# Designing a nanobody against ribosomal protein uL23

The target is uL23, a protein of the large ribosomal subunit, from Candidatus Micrarchaeota. The site combines a strand near its N-terminus, a helix end in mid-chain and a lysine-bearing stretch near its C-terminus.

Target sequence: MSILMYPIGTEKAITEISKDNMITYVVDLDSTKYEIKKEFEKQFNVKVDKVRVINTPKNKKHAFIKLKKEFNASDVAMKLKLV

Starting nanobody: QVQLVESGGGLVQPGGSLRLSCAASGSIGTLVMSGWYRQAPGKQRELVAHIFSDGSTIYADSVKGRFTISRDNAKNTVYLQMNSLKPEDTAVYYCNELRRYRSPDGGGSYVFYNSWGQGTQVTVSS

A model of the two together, with the target as the first chain:
Amino acid sequence: MSILMYPIGTEKAITEISKDNMITYVVDLDSTKYEIKKEFEKQFNVKVDKVRVINTPKNKKHAFIKLKKEFNASDVAMKLKLV
Amino acid sequence: QVQLVESGGGLVQPGGSLRLSCAASGSIGTLVMSGWYRQAPGKQRELVAHIFSDGSTIYADSVKGRFTISRDNAKNTVYLQMNSLKPEDTAVYYCNELRRYRSPDGGGSYVFYNSWGQGTQVTVSS
């Protein structure tokens, strides 16, 4: 129902916040990169540079959401209680 | 996990006001954010407002200046004050919360849980 389900807080995902300006999210299986970008931009008032997605063997879709350089993924991570 | 129960919906005339409530009960965990979404017949569910645990808020453009989201932490309840209601605001309103919990499989890790209420109908009509 919702495109954005919950963030991923593994050690790797947290490292990527500062290194790659990126938040990792579990998203709806039927969502597209464009839909993920637009929904994330609305929920956090940011602009997204790029979205990559993978489907996992456990029937989940993970999105790797890189923000434009004008926006700091660390600020989003603090709001999400990732850090 | 939490159960979310919305209340306060109903029928109101254009220009009127309603206040929605969403009470959380059960295993509370750590609140990350609360929000309201709405879904009109035949449309996709859309964000209305979010309030984060730090108190900051985000509103959809269509409701800015008319709706106010707020939270009473002591009651674990989030509110949506809806003023100057229009027929276009007619929808089922859903409460949504993201909460963080300690992992049940041990260690110091956390899991996140996205919870939804059952919805409350708001109808704005003469």

All structures and effects on binding here come from computer prediction, not laboratory measurement. Residues are numbered sequentially along each chain, not by an antibody scheme. Each round makes replacements in the parent sequence, meaning the best nanobody so far.

## Round 1

How does S53->T/D54->I/L98->N affect predicted binding? In the binder's CDR2, S53 grazes target K81 and D54 forms a salt bridge with target K79. In CDR3, L98 rests on target Y6 and P7.

Binding becomes far less favorable, and the variant cannot be placed reliably. Removing a charge pair and making a hydrophobic contact polar could both contribute.

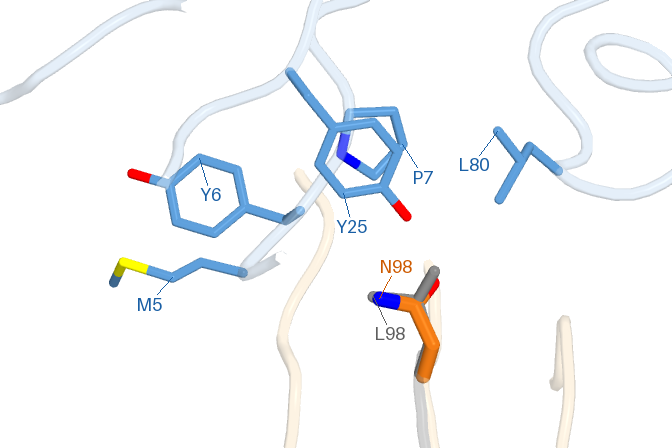
L98->N overlaid on the parent's pose near target Y6 and P7, with old side chains gray, new ones orange and target residues blue. In every panel, a dashed line is a polar contact in that particular model; the text follows the consensus of the predictions, so the two can differ.

## Round 2

What does T30->Q/F52->L/F112->A do to modelled affinity? T30 in CDR1 touches target K81, F52 in CDR2 lies against target F44 and K79, and F112 in CDR3 covers target P7 and L82.

Affinity falls sharply. The nanobody docks differently, with L52 at target I17 and S18, A112 at target K81, and Q30 making no lasting contact. The two aromatic rings may have anchored the original pose.

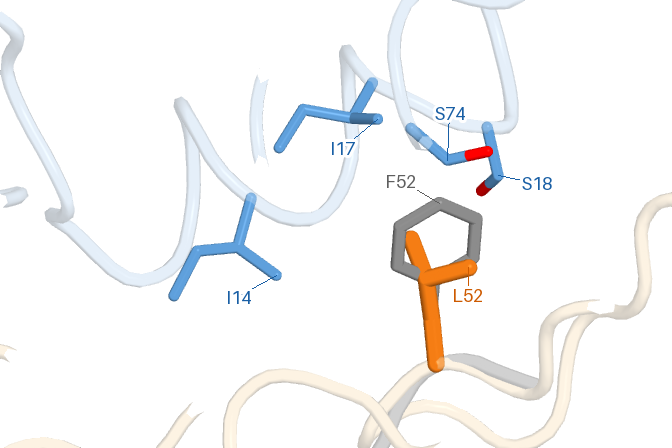
F52->L near target I17 and S18, with the parent overlaid on the variant's pose.

## Round 3

Is G107->P/S109->G/N114->I likely to strengthen binding? All lie in CDR3. G107 and S109 have no stable target contact, while N114 touches target M5 and hydrogen-bonds to its backbone.

Yes, predicted binding improves, and this becomes the parent sequence. P107 meets target T10, and binder F112 adds target Y6. G109 stays free, and I114 only brushes target L4 and M5. Proline may steady the loop, though no replacement can be credited alone.

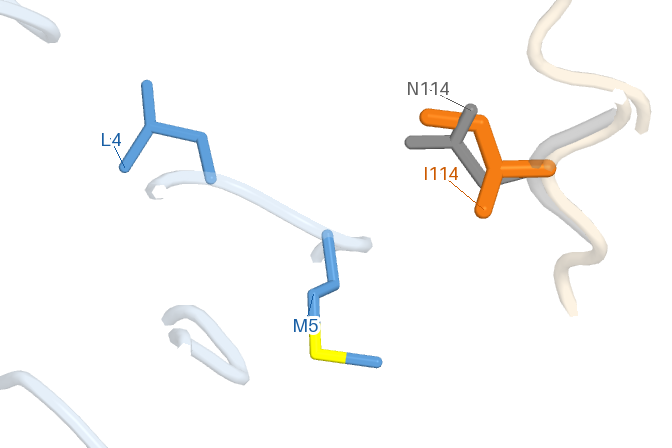
N114->I beside target L4 and M5.

## Round 4

Does L31->W/S53->N/L98->Y weaken or strengthen binding? L31 in CDR1 skims target K81, S53 now hydrogen-bonds to that lysine, and L98 sits on target Y6 and P7.

It greatly weakens predicted binding, leaving no dependable pose. The larger side chains may crowd the interface.

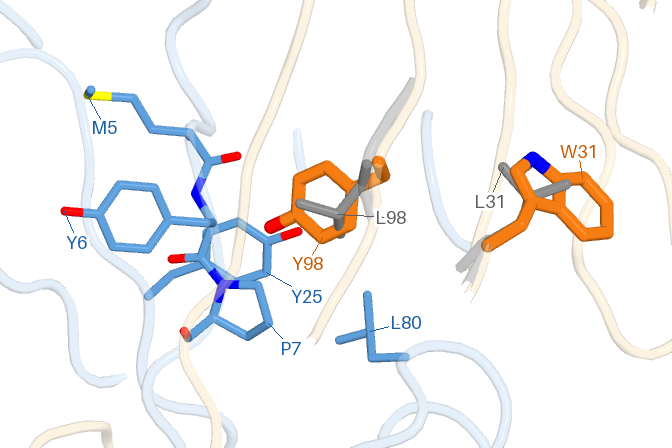
L98->Y and L31->W overlaid on the parent's pose, with target Y6, P7 and L80.

## Round 5

How is binding affected by I58->A/R100->K? I58 in CDR2 leans on target F44 and N45. R100 in CDR3 lies along target K81 and hydrogen-bonds to its backbone.

Computed favorability drops steeply. The pose shifts, A58 loses touch, and K100 forms a salt bridge with target E11. Binder L47 leaves target Q43, and binder F112 leaves target Y6. The new charge pair apparently cannot repay the lost packing.

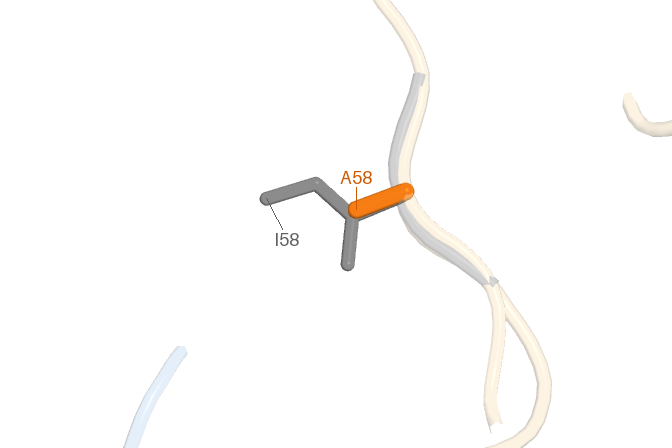
I58->A with the parent overlaid on the variant's pose and no target residue near enough to draw.

## Round 6

What effect does P107->G/G108->Y/I114->N have on affinity? In CDR3, P107 touches target T10, G108 has no regular partner, and I114 lightly meets target L4 and M5.

Predicted affinity decreases. N114 regains its hydrogen bond to target M5, but neither G107 nor Y108 holds the target, and binder T30 leaves target K81. Undoing much of round 3 plausibly removes its benefit.

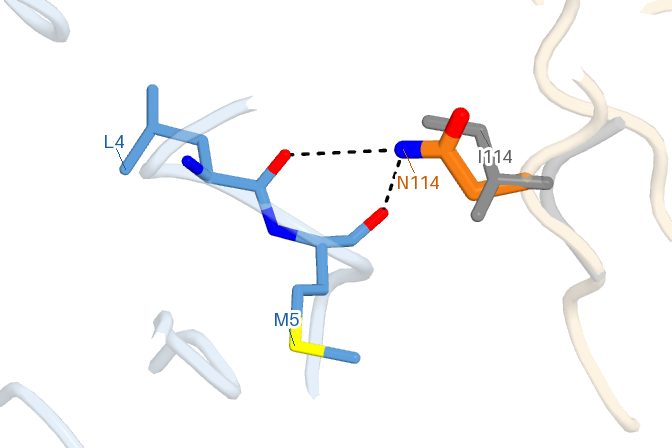
I114->N beside target L4 and M5.

## Round 7

Is F52->I/I58->Y/L98->M likely to tighten binding? F52 and I58 share target F44, also reaching target K79 and N45 respectively. L98 contacts target Y6 and P7.

No, it is predicted to be much weaker. In a different pose, I52 meets target S18 and S74, Y58 meets target N72, and M98 meets target A77 and M78. Shape seems to matter here as well as hydrophobicity.

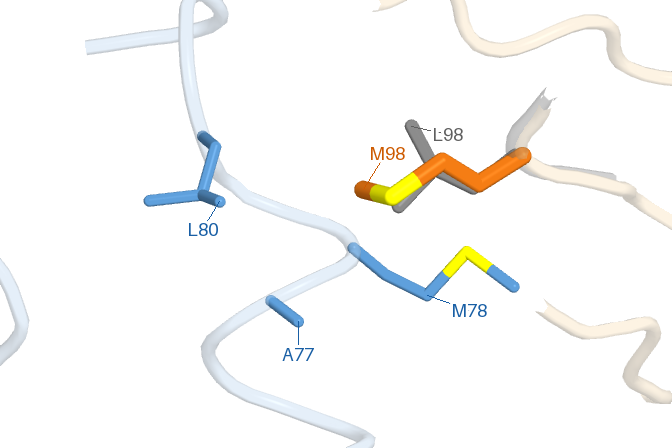
L98->M near target A77, M78 and L80, with the parent overlaid on the variant's pose.

## Round 8

Does S53->N/D54->L/I58->T loosen or tighten binding? These CDR2 residues supply a hydrogen bond to target K81, a salt bridge to target K79, and packing against target F44 and N45, respectively.

Modelled binding loosens greatly, with no trustworthy placement. As in round 1, leaving target K79 without its acidic partner is a possible cause.

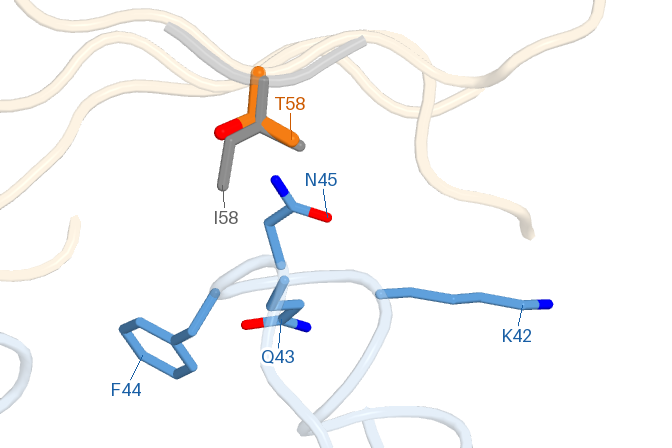
I58->T overlaid on the parent's pose beside target K42, Q43, F44 and N45.

## Round 9

How does binding respond to S53->D/R100->F/F112->S? S53 hydrogen-bonds to target K81, R100 bonds to that residue's backbone, and F112 spans target Y6, P7 and L82.

Predicted favorability goes far down. D53 forms a salt bridge with target K81, but F100 only rests against that lysine, and binder T30 loses it. S112 scarcely reaches target Y6 and P7. The missing backbone bond and aromatic cover probably outweigh the charge pair.

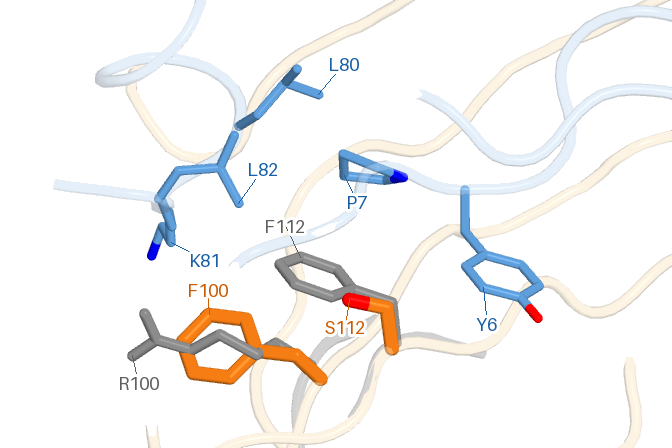
F112->S and R100->F with target Y6, P7, K81 and L82.

## Round 10

What happens to affinity with F52->I/I114->M? F52 lies against target F44 and K79, while I114 grazes target L4 and M5.

Expected affinity falls heavily, and no clear pose emerges. Branched isoleucine may be a poor substitute for a flat ring, although M114 could share the blame.

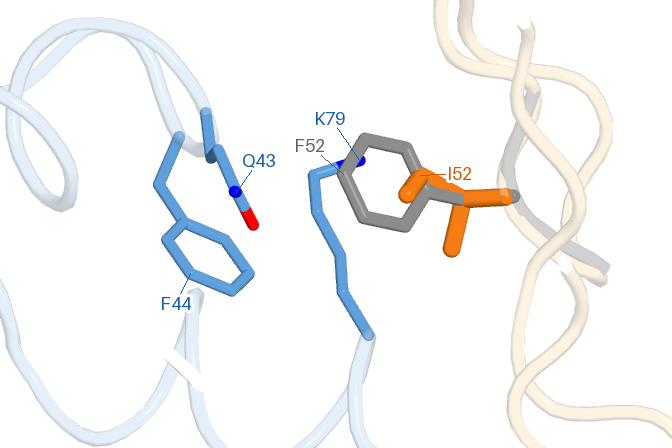
F52->I overlaid on the parent's pose near target Q43, F44 and K79.

## Round 11

Is F52->I/S53->A/I58->A likely to improve binding? F52 contacts target F44 and K79, S53 hydrogen-bonds to target K81, and I58 touches target F44 and N45.

No, the prediction is far worse. The nanobody moves, putting I52 against target I17, S18 and S74. A53 has no partner, and A58 skims target N72 and S74. A trimmed CDR2 seems unable to hold its place.

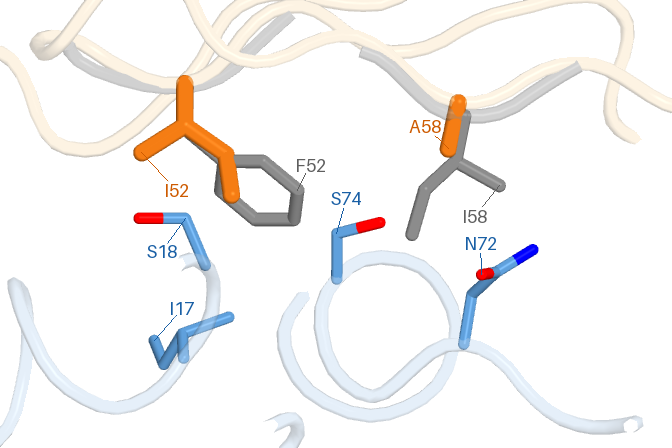
F52->I and I58->A near target I17, S18, N72 and S74, with the parent overlaid on the variant's pose.

## Round 12

Does S56->I/P107->F weaken or strengthen binding? S56 in CDR2 hydrogen-bonds to target K79, and P107 rests on target T10.

It weakens predicted binding severely, and the pose is uncertain. Isoleucine's side chain cannot hydrogen-bond, and phenylalanine lacks proline's backbone restraint, so either could be responsible.

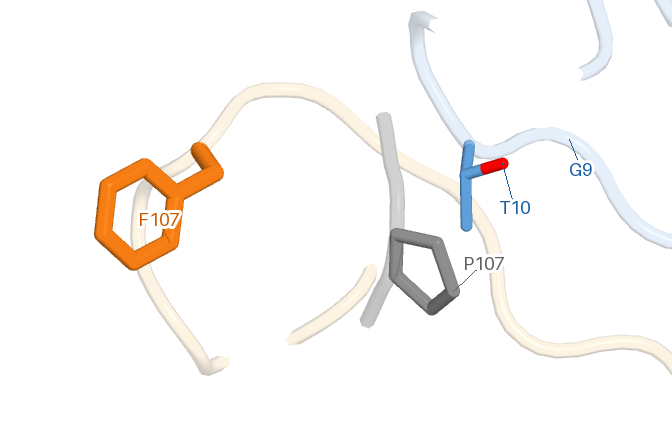
P107->F overlaid on the parent's pose beside target G9 and T10.

## Round 13

How does T30->V/I114->F affect binding? T30 lies against target K81, and I114 just reaches target L4 and M5.

Computed binding becomes much less favorable. Yet V30 still touches target K81, and F114 sits against target M5. The contacts do not explain this loss.

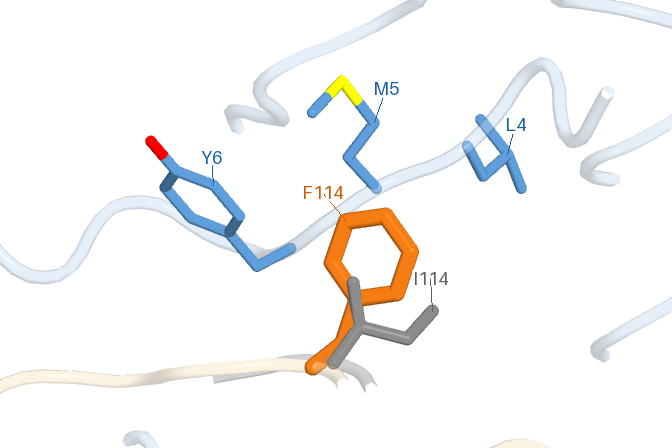
I114->F beside target L4, M5 and Y6.

## Round 14

What does F52->W/S53->R/G108->D do to affinity? F52 contacts target F44 and K79, S53 hydrogen-bonds to target K81, and G108 has no lasting contact.

Predicted affinity drops sharply, with no reliable pose. Tryptophan may be too large, and arginine brings positive charge toward the target's lysines.

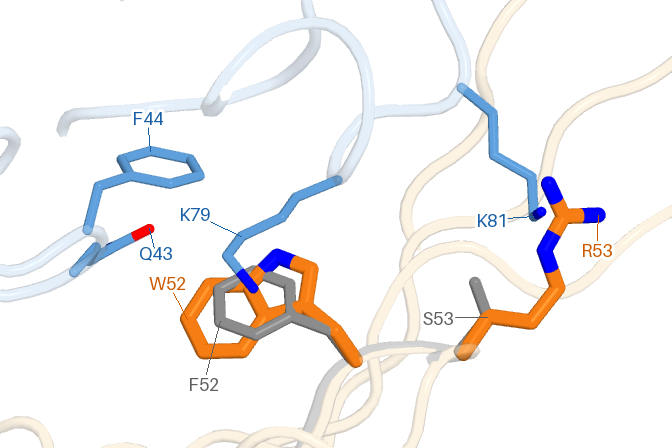
F52->W and S53->R overlaid on the parent's pose near target F44, K79 and K81.

## Round 15

Is L31->W/V32->L/P107->R likely to strengthen binding? In CDR1, L31 brushes target K81 and V32 fits against target L80 and K81. P107 touches target T10.

No, modelled binding is far weaker, and the variant has no well-defined placement. CDR1 may lack room for more bulk, and losing proline could also matter.

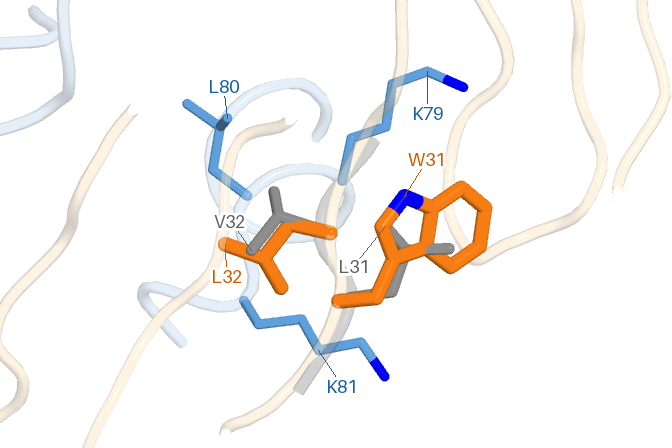
V32->L and L31->W near target K79, L80 and K81.

## Round 16

Does S53->D/R100->Q/G106->S loosen or tighten binding? S53 hydrogen-bonds to target K81, R100 bonds to its backbone, and G106 in CDR3 has no consistent partner.

Predicted binding tightens, and this becomes the parent sequence. D53 forms a salt bridge with target K81, Q100 preserves the backbone bond, and S106 grazes target E11. Binder L31 gains a backbone hydrogen bond to target K81. Binder Y110 pairs backbones with target G9 and touches target I14, while binder P107 leaves target T10.

Adding an acid and removing a positive charge probably suits this lysine. D53 also appears in round 9, so its salt bridge alone does not ensure a gain.

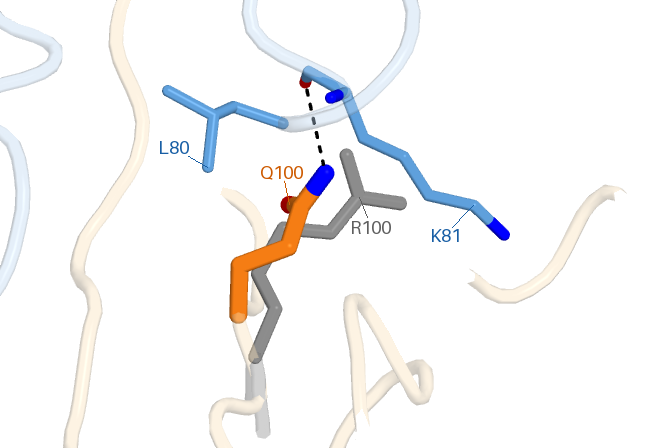
R100->Q beside target L80 and K81.

## Round 17

How does Y101->G/G108->Y affect binding? In CDR3, Y101 has no persistent target contact, while the backbone of G108 now hydrogen-bonds to target E11.

Predicted favorability goes up, and both replacements are kept. Y108 lies against target E11, binder Y110 adds target L82, and G101 stays free. Y108 finds no partner in round 6, so its usefulness may depend on the surrounding loop.

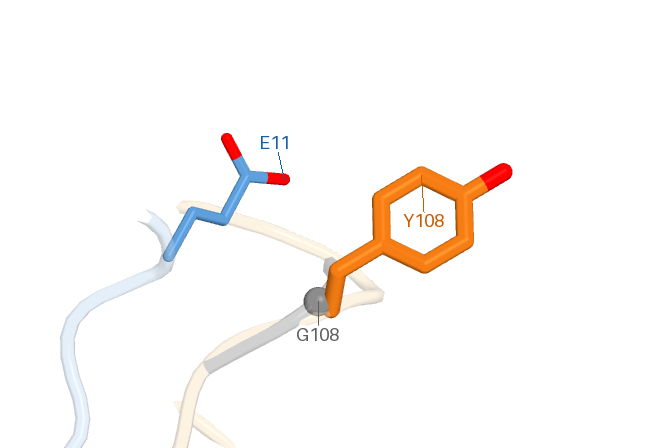
G108->Y beside target E11.

## The resulting design

The round 17 design is the best overall, carrying the replacements from rounds 3, 16 and 17. Its predicted binding is far better than the start's, and its interface is modelled with confidence.

Final nanobody: QVQLVESGGGLVQPGGSLRLSCAASGSIGTLVMSGWYRQAPGKQRELVAHIFDDGSTIYADSVKGRFTISRDNAKNTVYLQMNSLKPEDTAVYYCNELRQGRSPDSPYGYVFYISWGQGTQVTVSS

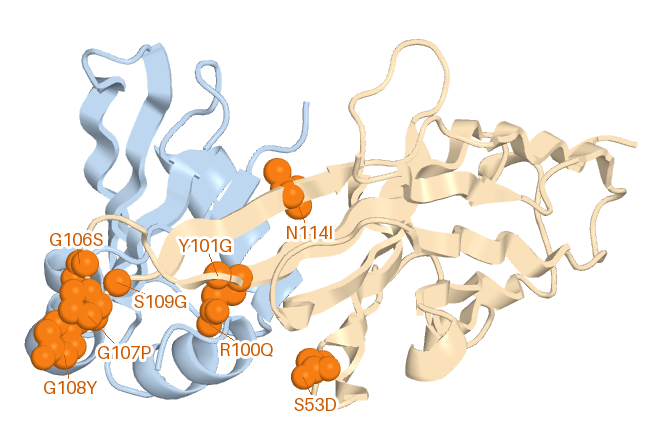
The final complex, with the target pale blue, the binder pale orange and side chains that differ from the start as orange spheres.

## What this target wants from a binder

Every round combines replacements, so individual preferences are inferences. The predictions favor acidic and polar partners for the target's lysines: binder D54 and S56 for target K79, and binder D53 for target K81, with binder Q100 bonding to that residue's backbone.

They also favor well-fitted hydrophobic side chains: binder F52 against target F44 and K79, V32 against target L80, L98 against target P7, and F112 across target Y6, P7 and L82. Binder Y37, L47, H50 and I58 gather around target Q43. In CDR3, binder S106 and Y108 engage target E11, while binder Y110 reaches target G9, I14 and L82.

The predictions argue against replacing binder F52, I58, L98 or F112, adding bulk at binder positions 31 and 32, or making binder positions 54 and 56 hydrophobic. The predicted gains come from keeping those anchors while matching charge around target K81 and adjusting the CDR3 loop.